A binder for the AraC-type arabinose-binding/dimerisation domain-containing protein from Rhizobium has to grip a surface of strands and loops, where hydrophobic side chains lie among polar groups, charges and exposed backbone. The chemical problem is to cover the greasy parts without leaving their polar neighbours short of partners.

The target sequence, which may be one domain of the protein, is: MFGPMREYLRIPIRVEVVRADEIISASGERWDSVPHWAVECYGHGQMVVAETGVTLFNGSEALRAQPGDFVVRDHKGAFSVYDQTAFDQSFMPAHSAEVYKLHAA

The starting design, a minibinder of 85 residues, is: SLADVVFDILVADVKAAVAAMPPGYGPEADDEVERQVYRAFKKEMKRQGLVADADDPDERIEERFRERRIEVQALIRHYRRLANQ

Predicted structure:
């Protein structure tokens, strides 16, 4: 007879999210609608904005976010891009995560 | 998506075109790199059958490239700067 199964949940890690649409709109008007880190990336040449999408650079890696995609910045400052389906499968609003953490106690 | 495939082709084509340039080349050569990228892009779009259903495949390829010229030029600058570090 085996001992009791030992199950744990990994603590959720917060990420910052902005839609490519918001970045594209900001580039033509005002940058106050997007996170400060996005403004910094743009100013340093690490982000290029066109009507067709947003291109982000991280060393030899190039990422593309088209309208409708989500740009995700993790706690280490690394970028990733998700379409709507992948985003919905991978992330939840931080409010929902806070409720989940309280119940796990 | 088709847009993601096109982007991946362009990134690979830019990396290859930059790698083929003399070490330390300057921005004056970026137009030649772009021409090399366009030639490679055209070949790969046809090879993958991505314009097989187009009435004029060459014009469709040119249109797909022209739509992304800002991104292509940014890729070229980025990978040139990276190669020269």
């Amino acid at each position: 007879m085996f001992g009791p199964m030992r199950e744990y949940l990994r603590i959720p890690i917060r990420v910052e999210v902005v839609r490519a649409d918001e970045i594209i709109s900001a580039s033509g008007e005002r940058w106050d609608s997007v996170p400060h880190w996005a403004v910094e990336c743009y100013g340093h040449g690490q982000m290029v904005v066109a009507e067709t999408g947003v291109t982000l650079f991280n060393g030899s890696e190039a990422l593309r976010a088209q309208p409708g995609d989500f740009v995700v910045r993790d706690h280490k400052g690394a970028f990733s891009v998700y379409d709507q389906t992948a985003f919905d499968q991978s992330f939840m609003p931080a409010h929902s995560a806070e409720v989940y953490k309280l119940h796990a106690a | 998506s088709l847009a993601d495939v096109v982007f991946d082709i362009l990134v690979a084509d830019v990396k290859a075109a930059v790698a083929a340039m003399p070490p330390g080349y300057g921005p004056e050569a970026d137009d030649e790199v772009e021409r090399q990228v366009y030639r490679a892009f055209k070949k790969e779009m046809k090879r993958q059958g991505l314009v097989a259903d187009a009435d004029d495949p060459d014009e469709r390829i040119e249109e797909r490239f022209r739509e992304r010229r800002i991104e292509v030029q940014a890729l070229i600058r980025h990978y040139r700067r990276l190669a020269n570090q």

The binder meets the target with helices 1 and 3. All structures and effects described here come from computation, and none from experiment.

The first variant carries K46R, in helix 2, where the binder's Lys46 has no steady contact with the target. The mutation leaves the design an about equally good binder in the prediction. Arginine finds no lasting partner either, as might be expected of a conservative swap away from the interface, and the starting design remains the running best.

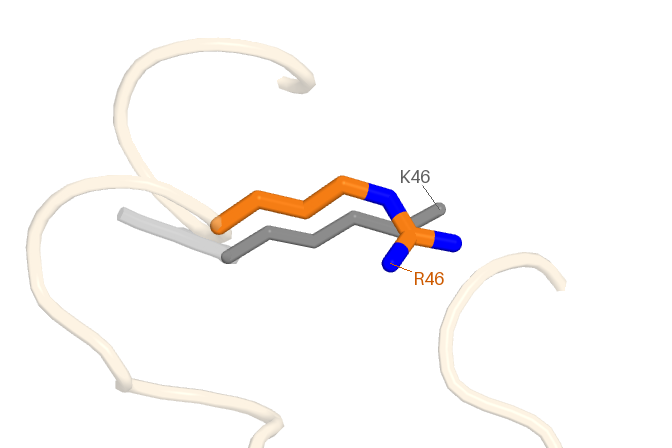
K46R, with the old side chain gray and the new one orange; target residues, blue in the close-ups, are too distant to be drawn here. In every panel, a dashed line is a polar contact in that particular model; a bond that most other predictions lack is treated as absent in the text.

E71R replaces the binder's Glu71, in helix 3, which hydrogen-bonds to Thr52 in a target loop. Here is what it does to the binder: it sharply lowers predicted affinity. The variant cannot be placed reliably on the target. A likely reason is that a longer, positive side chain cannot accept a hydrogen bond as the carboxylate does.

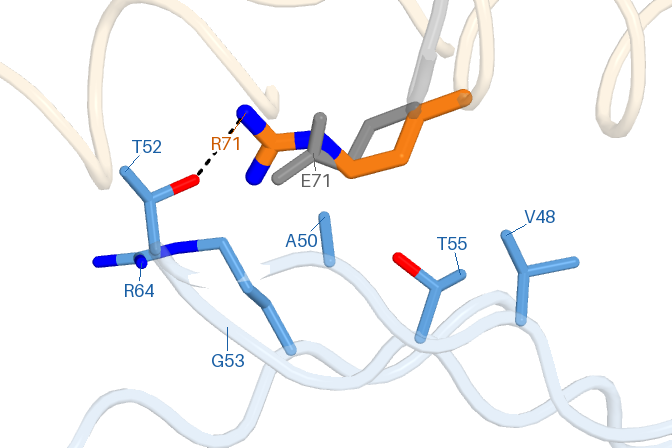
E71R, with target Val48, Ala50, Thr52, Gly53, Thr55 and Arg64.

L75M changes Leu75 of helix 3, which rests against the target's strand residue Phe57. What it does is boost predicted binding by a wide margin, making this variant the running best. Met75 also lies against Phe57, while binder Val11 gains contact with target Ala62 and binder Leu82 loses contact with target Gly59. The flexible, unbranched methionine may fit the ring better and let the helices settle a little differently.

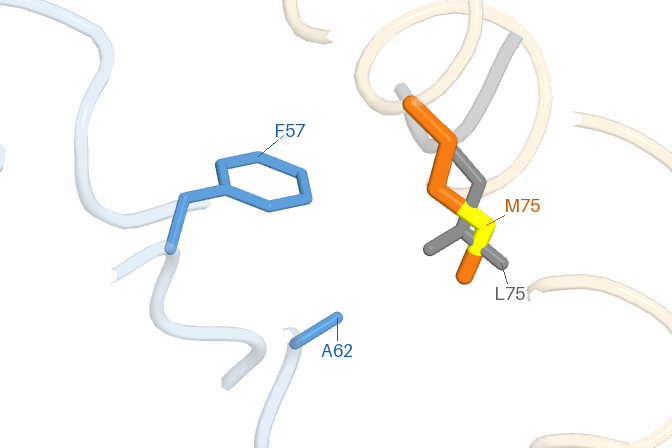
L75M, with target Phe57 and Ala62.

With Met75 in place, L82N alters Leu82, near the end of helix 3, which leans on the target's loop residue Ser60. Where this mutation is made, computed affinity falls steeply. Asn82 only grazes target Gly59 and Ser60, which suggests that a small polar amide cannot cover the loop as leucine does.

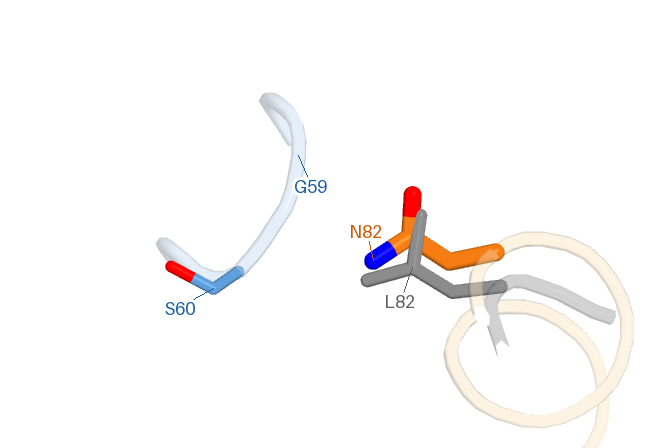
L82N, with target Gly59 and Ser60.

L82K exchanges the same leucine, still against target Ser60, for lysine. Set against the running best, its modelled binding is far inferior. No dependable bound arrangement emerges, but together with the asparagine result, this points to a preference for nonpolar bulk at this position.

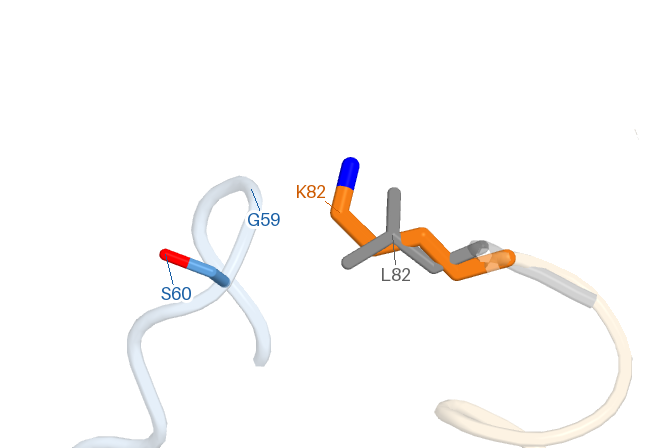
L82K, with target Gly59 and Ser60.

F7I is in helix 1, where Phe7 lies across the target's strand residues Thr55, Ala62, Leu63 and Arg64. Introduced into the binder, it gives a predicted affinity that is severely compromised. How this variant would sit on the target is uncertain. Isoleucine is hydrophobic too, but probably lacks the reach and flat face needed to span those residues.

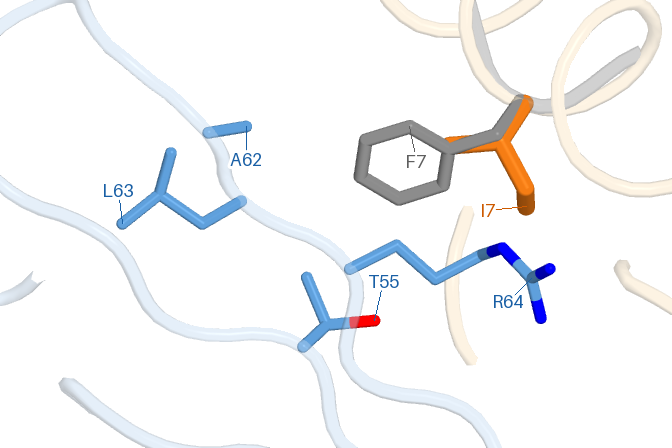
F7I laid onto the earlier design's pose, with target Thr55, Ala62, Leu63 and Arg64.

E63R reverses the charge of the binder's Glu63, a helix 3 residue with no persistent target contact. It leaves a binder predicted to be about as good as before, and is not kept. The arginine does not engage the target either, so charge here seems to matter little.

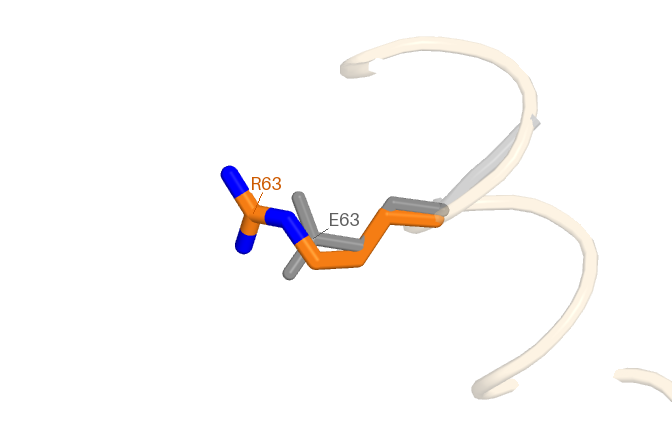
E63R, with no target residue near enough to draw.

A74G removes the methyl group of Ala74, in helix 3, which touches target Val48 and Phe57. Its effect is to raise computed affinity, and the variant becomes the running best. Gly74 scarcely reaches those residues, but binder Glu71 now packs against target Ala50. Glycine usually costs helix stability, so the gain may come from letting the helix lie closer to the target's strands.

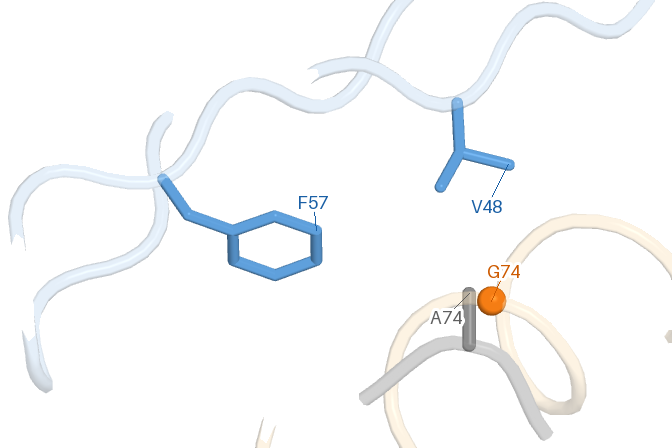
A74G, with target Val48 and Phe57.

Y79L, made on the A74G/L75M design, replaces Tyr79 of helix 3, which contacts target Phe57 and Ser60 and hydrogen-bonds to the Ser60 backbone. What it does, in short, is greatly reduce predicted binding. The modelled complex is too uncertain to supply new contacts. Leucine has neither the ring nor the hydroxyl, and this variant cannot tell us which loss matters more.

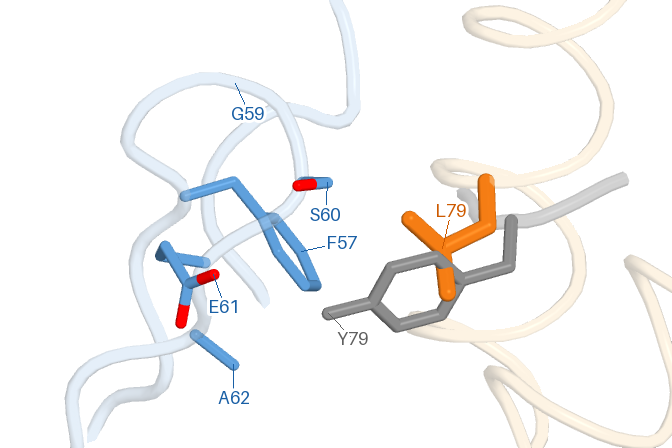
Y79L, with target Phe57, Gly59, Ser60, Glu61 and Ala62.

A3E puts an acid near the start of helix 1, where Ala3 just brushes the target's Arg64. With this mutation, expected affinity is roughly preserved, and the running best is unchanged. Despite the complementary charges, Glu3 also makes only glancing contact, perhaps because its long side chain stays mostly in solvent.

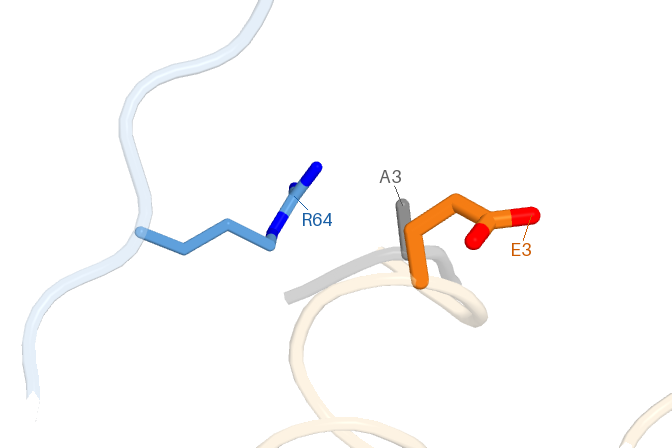
A3E, with target Arg64.

A3S gives that same alanine, at the fringe of target Arg64, a hydroxyl group. Compared with the running best, its predicted binding is superior, and the mutation is carried forward. Ser3 forms a hydrogen bond to target Arg64. A short side chain plausibly holds its oxygen where the arginine can use it, with less mobility to give up than glutamate.

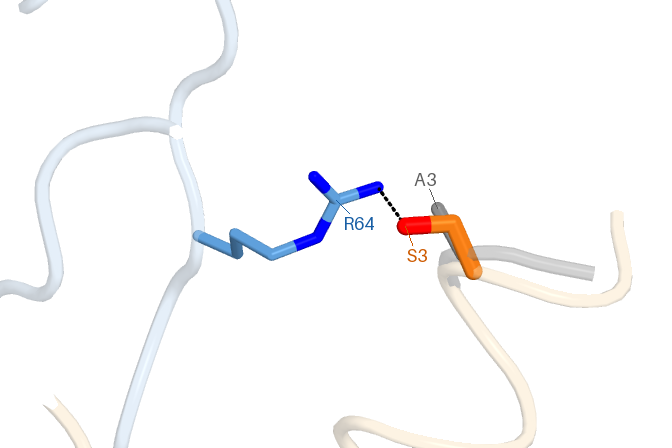
A3S, with target Arg64.

R81S shortens the binder's Arg81, in helix 3, which lightly touches target His44 and Gly45. Introduced into the A3S/A74G/L75M design, it gives a computed affinity that is essentially conserved, and it is not adopted. Ser81 has no steady target contact, so the arginine's marginal one apparently contributes little.

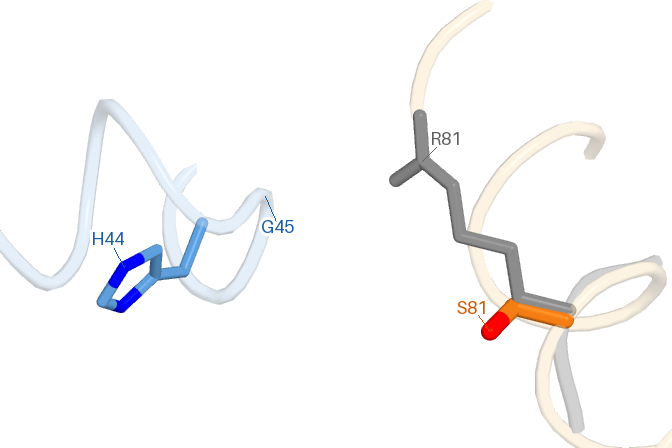
R81S, with target His44 and Gly45.

M75R places a charge where the binder's Met75 meets target Phe57. It leaves the design a much weaker binder by prediction, with no trustworthy placement on the target. Arginine can stack on aromatic rings, but here the cost of burying its charge probably dominates. Of the three residues seen at this position, methionine alone is both unbranched and nonpolar.

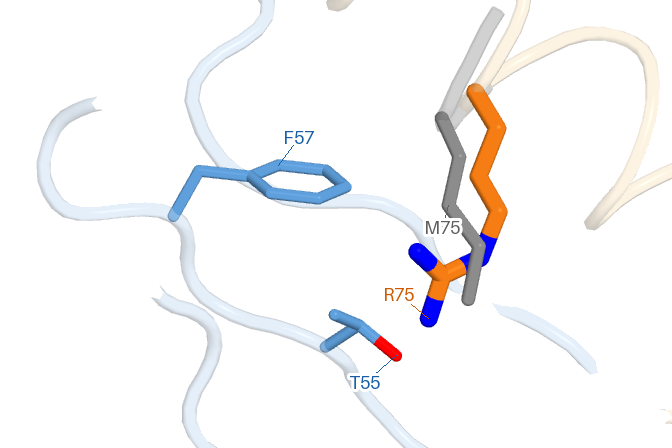
M75R, with target Thr55 and Phe57.

L82N is now made in the design containing Ser3 and Gly74, where binder Leu82 covers both Gly59 and Ser60 of the target. Here its effect is to lower predicted affinity, plainly though less drastically than before. Asn82 again only skims the loop, consistent with the same loss of nonpolar packing in both backgrounds.

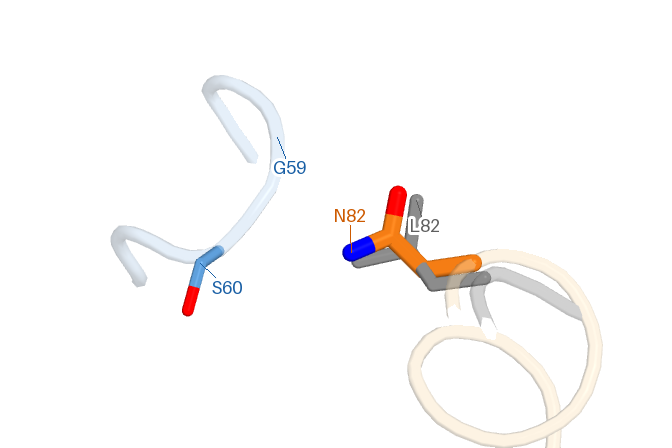
L82N in the later design, with target Gly59 and Ser60.

R64I changes the binder's own Arg64, in helix 3, which has no stable contact with the target. What it does, basically, is leave modelled binding as it was, so it is not kept. Ile64 has no steady contact either, yet others shift. Binder Glu71 trades its hydrogen bond to target Thr52 for one to Thr55 and gains a salt bridge with target Arg64, while binder Asp4 loses its bridge to that arginine. These changes may offset one another, though the contacts do not explain why they occur.

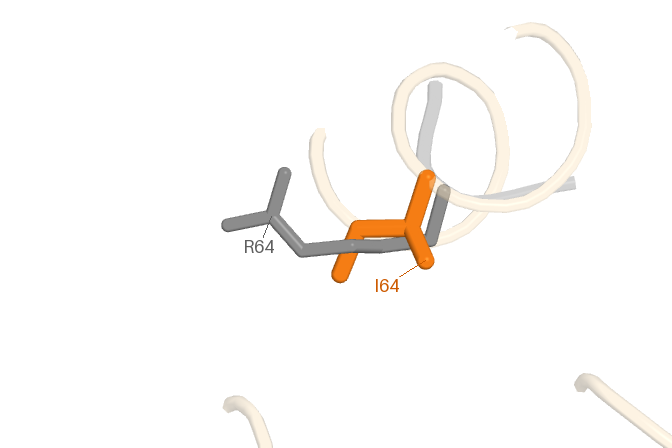
R64I on the binder, with no target residue near enough to draw.

F7D substitutes an acid for the binder's Phe7, whose ring spans target Thr55, Ala62, Leu63 and Arg64. Where it is made, predicted affinity drops a long way. Asp7 touches only target Arg64, forming a salt bridge with it. Binder Asp4 loses its own bridge to that arginine and hydrogen-bonds to target Gln66, and binder Tyr79 loses contact with target Phe57. The new ion pair seems merely to replace an existing one, at the price of the ring's broad packing.

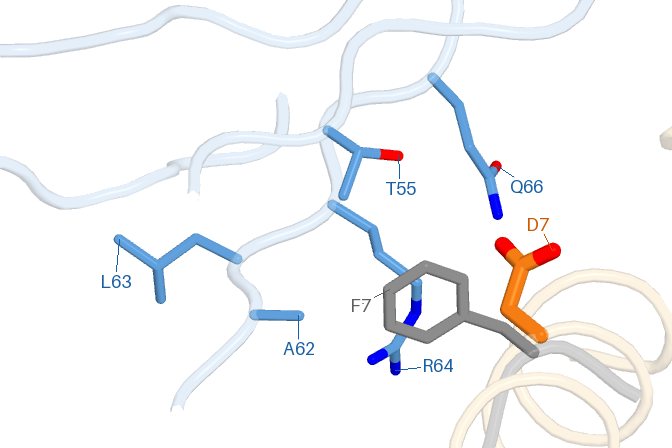
F7D, with target Thr55, Ala62, Leu63, Arg64 and Gln66.

The best design overall is A3S/A74G/L75M, which has a confidently modelled interface and is predicted to bind far better than the start. Its sequence is: SLSDVVFDILVADVKAAVAAMPPGYGPEADDEVERQVYRAFKKEMKRQGLVADADDPDERIEERFRERRIEVQGMIRHYRRLANQ

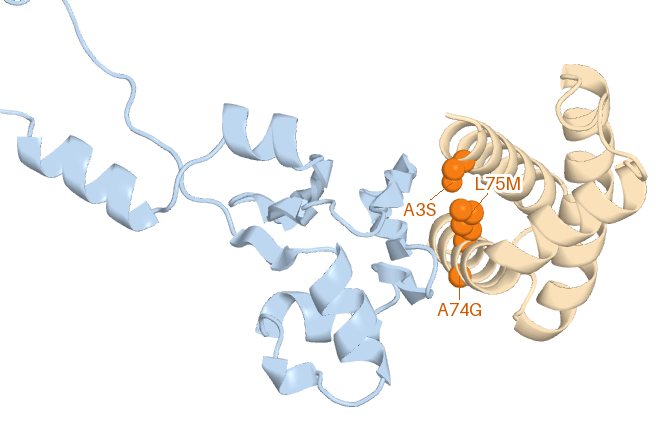
The whole final complex, with the target pale blue, the binder pale orange and the side chains that differ from the start as orange spheres.

The predictions favor a binder that packs helix 3 around the target's Phe57 and the neighbouring Gly59 and Ser60. Binder position 75 does best with flexible, nonpolar methionine, position 74 with glycine in place of alanine, and position 82 with leucine. Tyr79 supplies both an aromatic ring and a hydrogen bond to the loop backbone. His78 of the binder does likewise, although no variant tests it. Nearby, binder Ile70 and Glu71 rest on target Ala50, and the glutamate, which hydrogen-bonds to target Thr52, is strongly preferred to arginine.

On helix 1, the predictions favor the broad ring of Phe7 across the target's strands and a small hydrogen-bonding residue, Ser3, beside target Arg64. Binder Asp4, Val11 and Lys15, none of them varied, add contacts with target Arg64, Ala62 and Ser60 respectively. The mutations tried at binder positions 46, 63, 64 and 81 make little computed difference. The changes to avoid, on these predictions, are removing the aromatic side chains at 7 and 79, placing a positive charge at 71, 75 or 82, and trading hydrophobic packing for a short polar group, even one that makes a salt bridge.